# Reading the interface between a minibinder and phage tail assembly chaperone G

A tyrosine sat near one end of the binding site on phage tail assembly chaperone G from Clostridia, offering a ring to pack against and a hydroxyl to hydrogen-bond with. Beyond it ran a helical surface of mixed hydrophobic and charged side chains, against which a 91-residue minibinder laid its first helix.

Target sequence: MKIVVKNKEYDSGKLGRKKYKEYSEVREDLSDEGKSYTDADLDRMVKVIVTLFDNQFTEDDINEDFEVSDIIYNFLRFDIEIGEKLTEKLDKTNNLFMIGKK

Starting binder: SEALRKLIRRLIFRLIEYAVVAAEEGNEDEAEAFKKAIKNLRTLLRHGVSLEAFKKFLKSVTDKKVLKVLVRSFLMFGNPELYEEFKDKAQ

This is the structural model for those sequences.
């Protein structure tokens, strides 16, 4: 995954178990289709973004450089990308297993 | 059942994510396809949820990307039975 912060591009590292745990807790709390995002929710999104990128930039860097809409957009984009990568691996494993059963 | 309603709410949120991201990236036709599916699932939630009605909805989805997102999400949300039933249609 990639992000531009203060005109510099960063790449996320491996999604290790510790990073995933922190991300998934926030995702679970914010995945209500009727939820309006509070300032506390935005703060949690910023913390997750910084964690996903191994603290290569700070929360202050995001809060200074990003509009609120950019914080939300990037959080949702990363949630999509993580879910797609996990589902892609599950899909490939399941397809190989089912071919072997036919 | 309550489990099926929870699955549908989780699917709606995932479709909202795709719709918002598509619109932000300028992919308006894609965003509209996801929005249509959201409306249909919300209608289903309002008018009584059954497995039969939900499967009828899945069979009615014509947009390939929308269907692929819905069906692959069954693996993510722990419903391999629905994934197996609809995976071929979602190719």
């Amino acid at each position: 995954m990639k992000i531009v912060v203060k005109n510099k591009e960063y790449d996320s590292g491996k999604l290790g178990r510790k990073k995933y745990k922190e991300y998934s807790e926030v995702r679970e709390d914010l995945s209500d289709e009727g939820k309006s995002y509070t300032d506390a929710d935005l703060d949690r999104m910023v913390k997750v973004i910084v964690t996903l990128f191994d603290n290569q930039f700070t929360e202050d860097d995001i809060n200074e450089d990003f509009e609120v809409s950019d914080i939300i957009y990037n959080f949702l984009r990363f949630d999509i990308e993580i879910g797609e990568k996990l589902t892609e691996k599950l899909d490939k494993t399941n397809n190989l297993f089912m071919i072997g059963k036919k | 059942s309550e489990a099926l309603r929870k699955l549908i709410r989780r699917l709606i949120f995932r479709l909202i994510e795709y719709a918002v991201v598509a619109a932000e990236e300028g992919n308006e036709d894609e965003a509209e396809a996801f929005k249509k599916a959201i409306k249909n699932l919300r209608t289903l939630l309002r008018h009584g949820v059954s497995l039969e009605a939900f499967k009828k909805f899945l069979k009615s989805v014509t947009d390939k990307k929308v269907l692929k997102v819905l069906v692959r999400s069954f693996l993510m949300f722990g419903n391999p039975e629905l994934y197996e039933e609809f995976k071929d249609k979602a190719q």

All structures and binding effects described here were predicted by computer, and none was measured at the bench. Each step made substitutions in the template, meaning the best binder up to that point.

## Helix 1 and the surface around target Ile80

The first step changed binder Arg14 to Gln and Glu24 to Ala, both on helix 1. Arg14 had hydrogen-bonded to the backbone of target Ile80, and Glu24 had rested against that tyrosine, Tyr73. Per the model, the pair probably lowered affinity. Ala24 still reached the ring, but Gln14 only grazed target Asp79, so the lost backbone bond was a plausible cause.

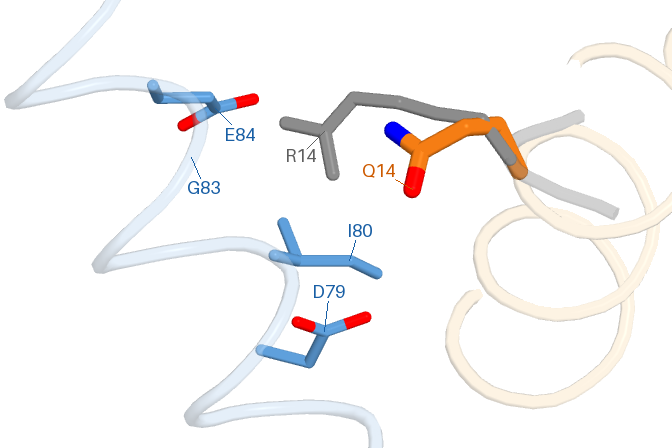
Binder Arg14 (gray) to Gln (orange), with target Asp79, Ile80, Gly83 and Glu84 in blue. Throughout, dashed lines are the polar contacts of just the one model drawn; the text goes by what most predictions agree on, which may be fewer bonds.

Next, Arg14 to Ser was combined with Arg72 to Asn on helix 4, where the arginine had leaned on target Thr87. Applied to the template, these substitutions were predicted to disfavor binding. Asn72 kept its neighbor, whereas Ser14 found no lasting partner, presumably being too short to reach the target backbone.

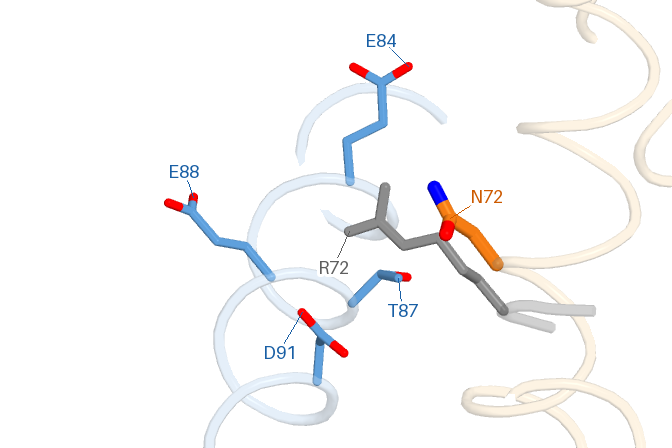
Binder Arg72 to Asn, beside target Glu84, Thr87, Glu88 and Asp91.

Arg14 to Lys then came with Glu17 to Arg. Glu17 had lain against target Leu76, Ile80 and the similarly charged Asp79. The modelled hold on the target was looser. Arg17 formed a salt bridge with Asp79 and hydrogen bonds to target Ser31 and the Arg27 backbone, but also approached the positive charge of Arg27. Lys14 merely brushed target Gly83. Repulsion and the loss at position 14 may have outweighed the new bonds.

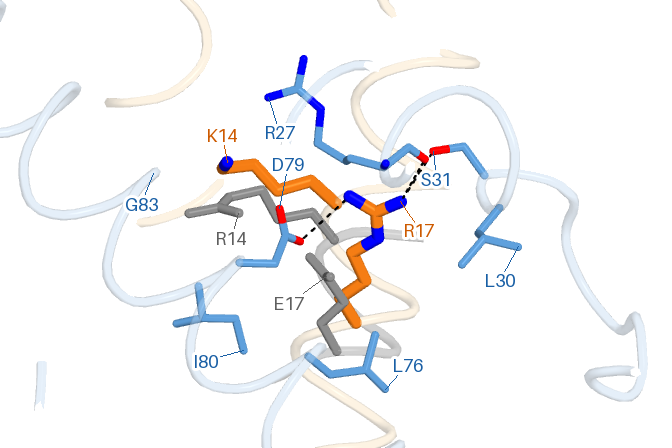
Binder Glu17 to Arg and Arg14 to Lys, among target residues including Arg27, Ser31, Asp79 and Gly83.

Glu17 to Asp shortened the same acid, while Tyr83 to Arg replaced a helix 5 ring that had packed against and hydrogen-bonded to target Asp91. Predicted affinity fell steeply. No reliable arrangement of the complex emerged, so there were no contacts with which to apportion blame.

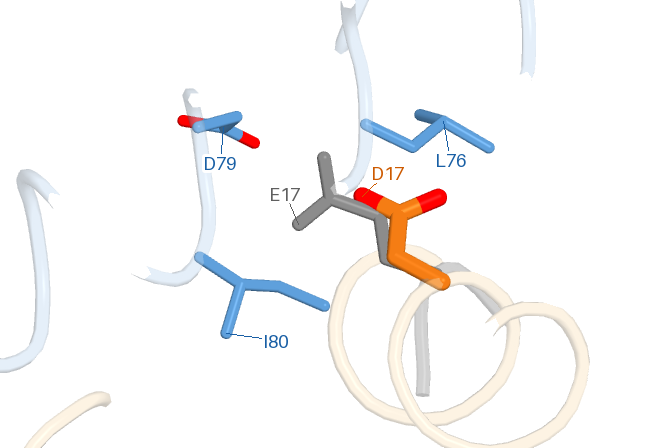
Binder Glu17 to Asp, with target Leu76, Asp79 and Ile80.

## The edge from target Glu28 to Glu33

The following step changed Arg10 to Gln and Ile16 to His on helix 1. Arg10 had formed a salt bridge with target Glu28, and Ile16 had scarcely reached target Glu33. In the calculation this pair favored binding, and it became the template. Gln10 had no stable contact, but His16 settled against Glu33, and binder Phe13 gained target Asp32 and Glu33. Binder Glu84 lost target Met98. A polar ring may have suited this acidic edge better than isoleucine, although neither substitution was tested alone.

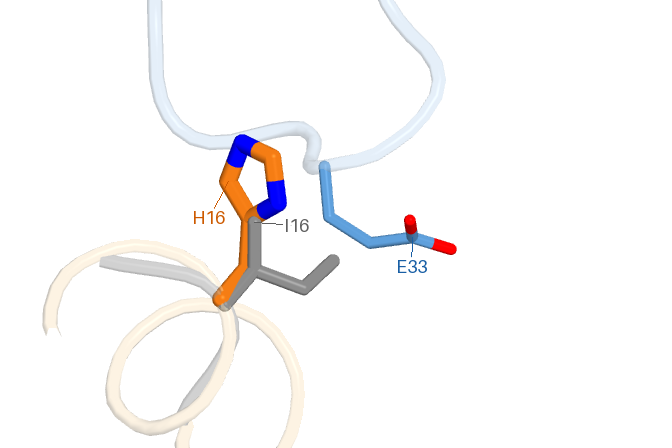
Binder Ile16 to His, next to target Glu33.

Phe13 to Trp and Leu75 to Thr were made on this new template. Phe13 had nestled against target Leu30 through Glu33, and Leu75, on helix 4, against target Leu90, Asp91 and Asn94. The computed grip loosened. Trp13 kept most of its neighbors but lost Leu30, and Thr75 hardly met the target. Binder Arg72 and Glu84 also lost contacts, suggesting that the smaller threonine supported that end of the interface poorly.

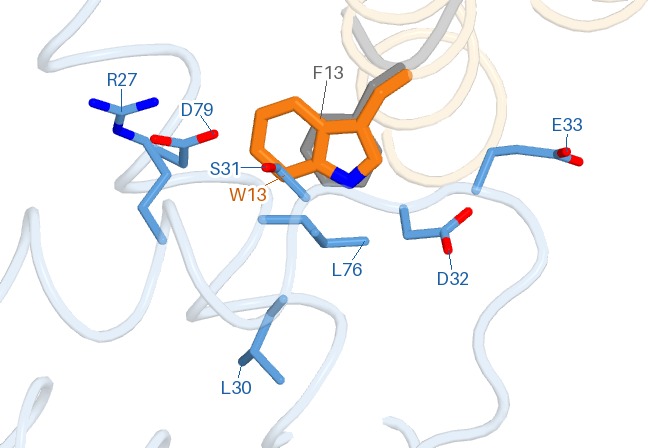
Binder Phe13 to Trp, with target residues including Leu30, Ser31, Asp32 and Glu33.

Ile12 to Leu altered a side chain resting on target Glu33, and Arg14 to Glu altered one now bonded to the backbone of target Asp79 and Ile80. According to the model, affinity probably dropped a long way. The binder could not be placed with confidence. Glutamate cannot donate hydrogen bonds to backbone carbonyls and would have faced nearby acids, which made it the likelier cause.

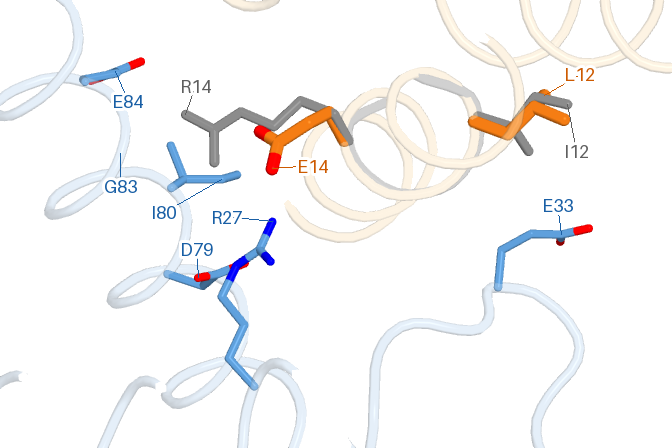
Binder Arg14 to Glu and Ile12 to Leu, laid onto the earlier design's pose, near target Glu33, Asp79, Ile80 and Glu84.

## The helical face from target Tyr73 onward

Tyr18 to Glu was paired with Glu24 to Ala. Tyr18, on helix 1, had covered target Ile80 and hydrogen-bonded to target Glu84, while Glu24 lay on target Tyr73. The combination was predicted to disfavor binding. Both replacements kept their packing partners, but Glu18 put a negative charge beside target Glu84. Binder Arg14 traded its backbone bonds for a salt bridge to that same acid. Repulsion and this rearrangement could both have contributed.

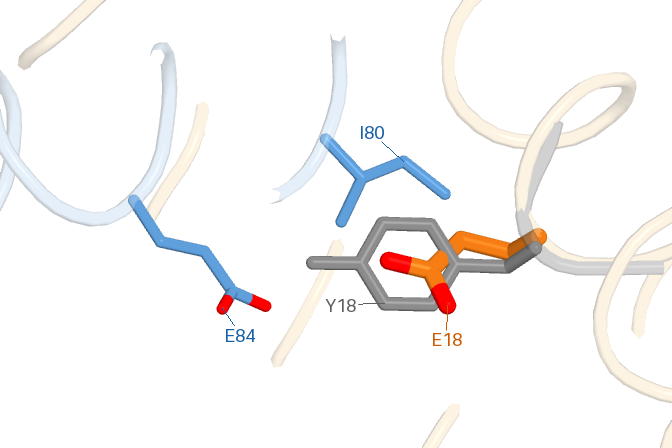
Binder Tyr18 to Glu, facing target Ile80 and Glu84.

Then came Val21 to Leu and Arg72 to Lys. Val21, on helix 1, had sat among target Tyr73, Leu76, Arg77 and Ile80, and Arg72 against target Thr87. The expected hold was far looser. Both new side chains retained those neighbors, yet binder Glu25 lost its packing and hydrogen bond with Tyr73. Perhaps the bulkier leucine wedged this end of the helix away.

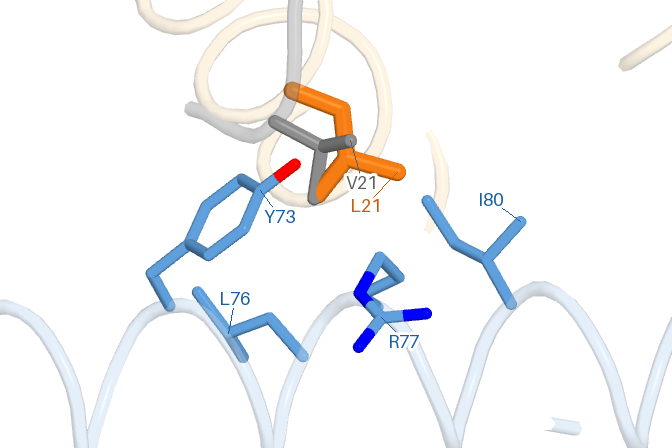
Binder Val21 to Leu, amid target Tyr73, Leu76, Arg77 and Ile80.

Glu24 to Leu put a hydrophobic residue at the contact with target Tyr73, and Pro80 to Asp changed a helix 5 residue that had skimmed target Asn94. The model indicated that affinity probably declined. Leu24 stayed on the tyrosine, Asp80 made no persistent contact, and binder Leu75 parted from Asn94. These small changes did not clearly explain the result.

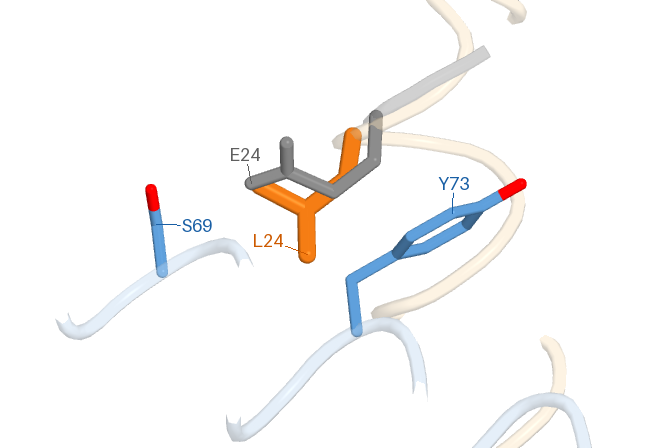
Binder Glu24 to Leu, with target Ser69 and Tyr73.

Glu25 to Ile replaced the helix 1 hydrogen-bond partner of target Tyr73, and Arg72 to Tyr replaced the neighbor of target Thr87. Together they strongly disfavored binding in the prediction. The binder shifted: Tyr72 lay against target Asn94 and Leu96, Ile25 made only glancing contacts, and binder Val21 and Leu75 lost some packing. Either the missing hydrogen bond or the new ring could have prompted the move.

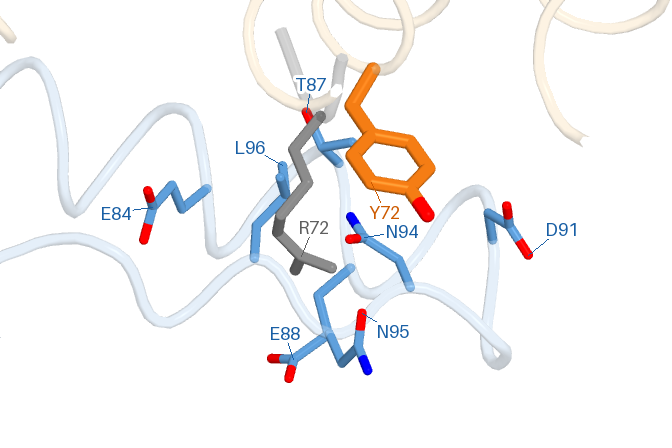
Binder Arg72 to Tyr, with target residues including Thr87, Asp91, Asn94 and Leu96.

Tyr18 to Asp and Glu24 to Pro revisited the ring on target Ile80 and Glu84 and the acid on target Tyr73. The modelled hold became much weaker, and no trustworthy pose was found. On chemical grounds, aspartate would again have set acid against acid, and proline could have distorted helix 1.

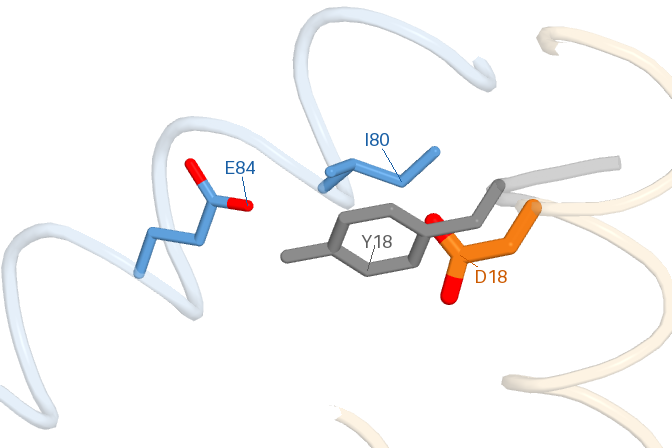
Binder Tyr18 to Asp, with target Ile80 and Glu84.

## The region around target Arg27 and Asp79

Phe13 to Met was made with Met76 to Lys. Phe13 had covered target Leu30 through Glu33, and Met76, on helix 4, had lain over target Gly83. Per the model, this probably cut affinity sharply. Met13 just brushed target Gly34, and Lys76 sat near the like charge of target Arg27. Binder Ile12 lost its packing and Arg14 its backbone bonds, though Arg14 gained a salt bridge with target Asp79. Losing the ring and adding a charge with no partner may both have hurt.

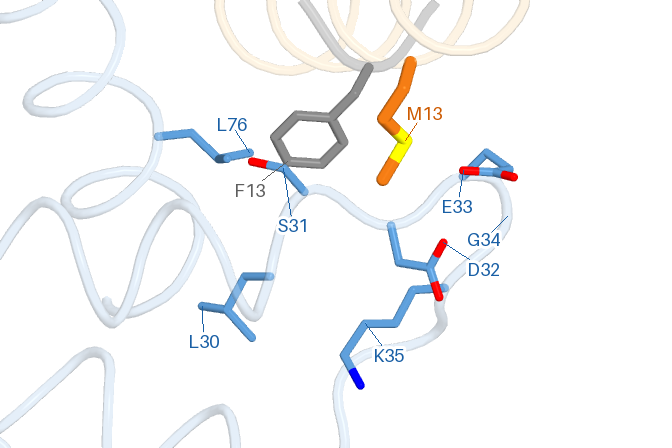
Binder Phe13 to Met, with target Leu30 through Lys35 and Leu76.

Glu17 to Ala removed the acid lying against target Leu76, Asp79 and Ile80, while Glu24 to Tyr changed the residue on target Tyr73. Applied to the template, the pair was computed to favor binding, and both were carried forward. Ala17 kept Leu76 and Ile80 without the charge conflict. Tyr24 kept Tyr73, reached target Ser69 and hydrogen-bonded to target Asp70. Binder Arg14 gained a salt bridge with Asp79, and binder Phe13 exchanged target Asp32 and Glu33 for Arg27 and Leu76. Relieved repulsion and broader packing were both plausible, and the step could not separate them.

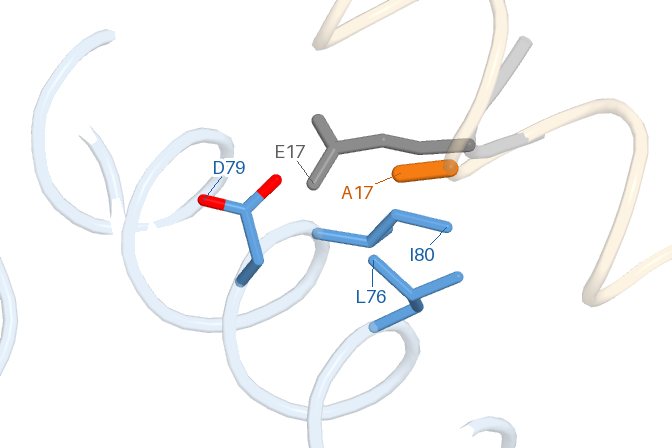
Binder Glu17 to Ala, with target Leu76, Asp79 and Ile80.

Arg14 to Ser was then joined by Met76 to Arg. Both old residues had touched target Gly83, and Arg14 had held target Asp79 by backbone and side chain. The predicted hold was neither appreciably tighter nor looser, and the template stayed. Ser14 hydrogen-bonded to target Arg27. Arg76, although close to that positive charge, kept Gly83, bonded to target Tyr23 and took over the salt bridge with Asp79. One arginine appeared to stand in for the other.

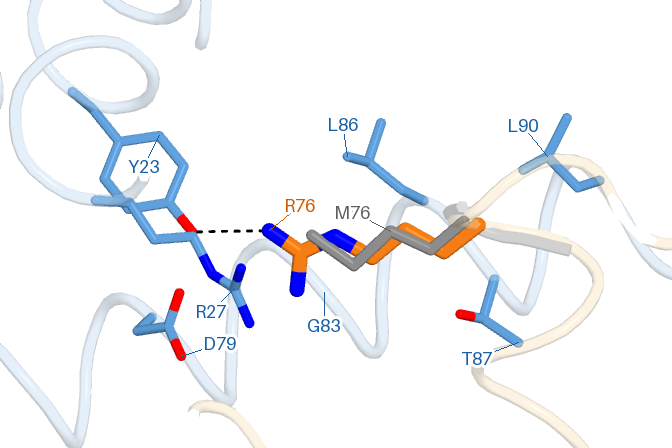
Binder Met76 to Arg, with target residues including Tyr23, Arg27, Asp79 and Gly83.

Arg14 to Ser was also tried with Arg72 to Lys, replacing arginines that in this template bridged to target Asp79 and Asp91, respectively. The model suggested that affinity probably fell. Ser14 again bonded to target Arg27, while Lys72 paired with target Glu84 and lay on Thr87. Nothing replaced the bridge to Asp79, which fitted the idea that Arg76 had compensated, though Lys72 may have carried its own cost.

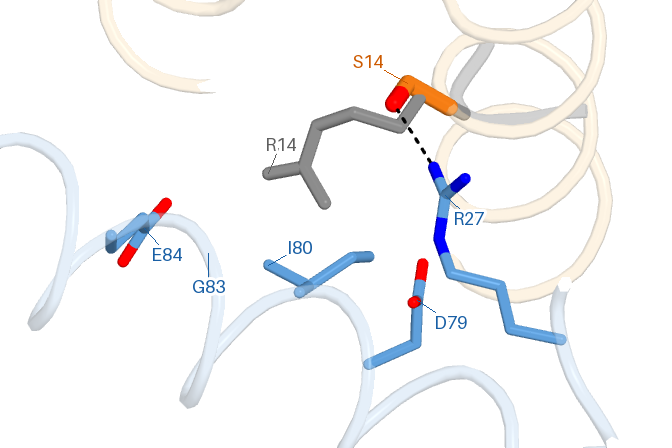
Binder Arg14 to Ser, with target Arg27, Asp79, Ile80, Gly83 and Glu84.

## The whole interface

The best design carried Arg10 to Gln, Ile16 to His, Glu17 to Ala and Glu24 to Tyr. It was predicted to bind far better than the starting binder, with a confidently modelled interface.

Final sequence: SEALRKLIRQLIFRLHAYAVVAAYEGNEDEAEAFKKAIKNLRTLLRHGVSLEAFKKFLKSVTDKKVLKVLVRSFLMFGNPELYEEFKDKAQ

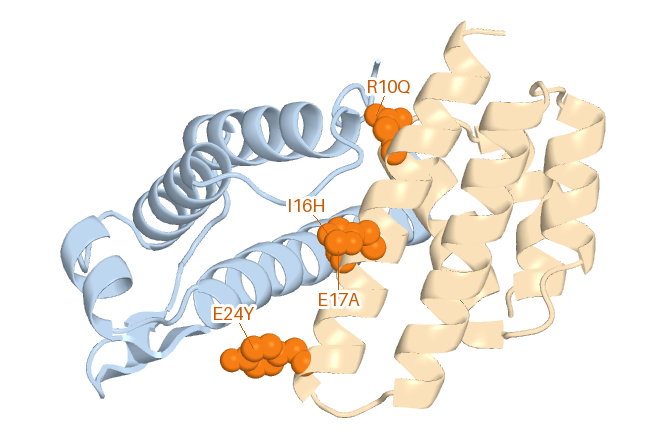
The final complex, with the target pale blue, the binder pale orange and side chains that differ from the start as orange spheres.

The predictions favored a binder whose first helix laid small hydrophobic side chains, Ala17, Val20 and Val21, over the patch formed by target Leu76 and Ile80. Rings surrounded this center: Phe13 toward target Arg27, Leu30 and Ser31, His16 on target Tyr37 and Leu76, Tyr18 on target Ile80 and Glu84, and Tyr24 on target Tyr73, to which binder Glu25 also hydrogen-bonded. They favored an arginine within reach of target Asp79, from position 14 or possibly 76. Farther along, binder Met76 covered target Gly83, Leu75 supplied hydrophobic packing on target Leu90, and Arg72 and Tyr83 gave polar partners to target Asp91.

Since substitutions came in pairs, the warnings remained inferences. The predictions went against acids at binder positions 14, 17 and 18, extra bulk at 21, proline at 24, and giving up the ring at 13, the hydrogen bond at 25 or the leucine at 75.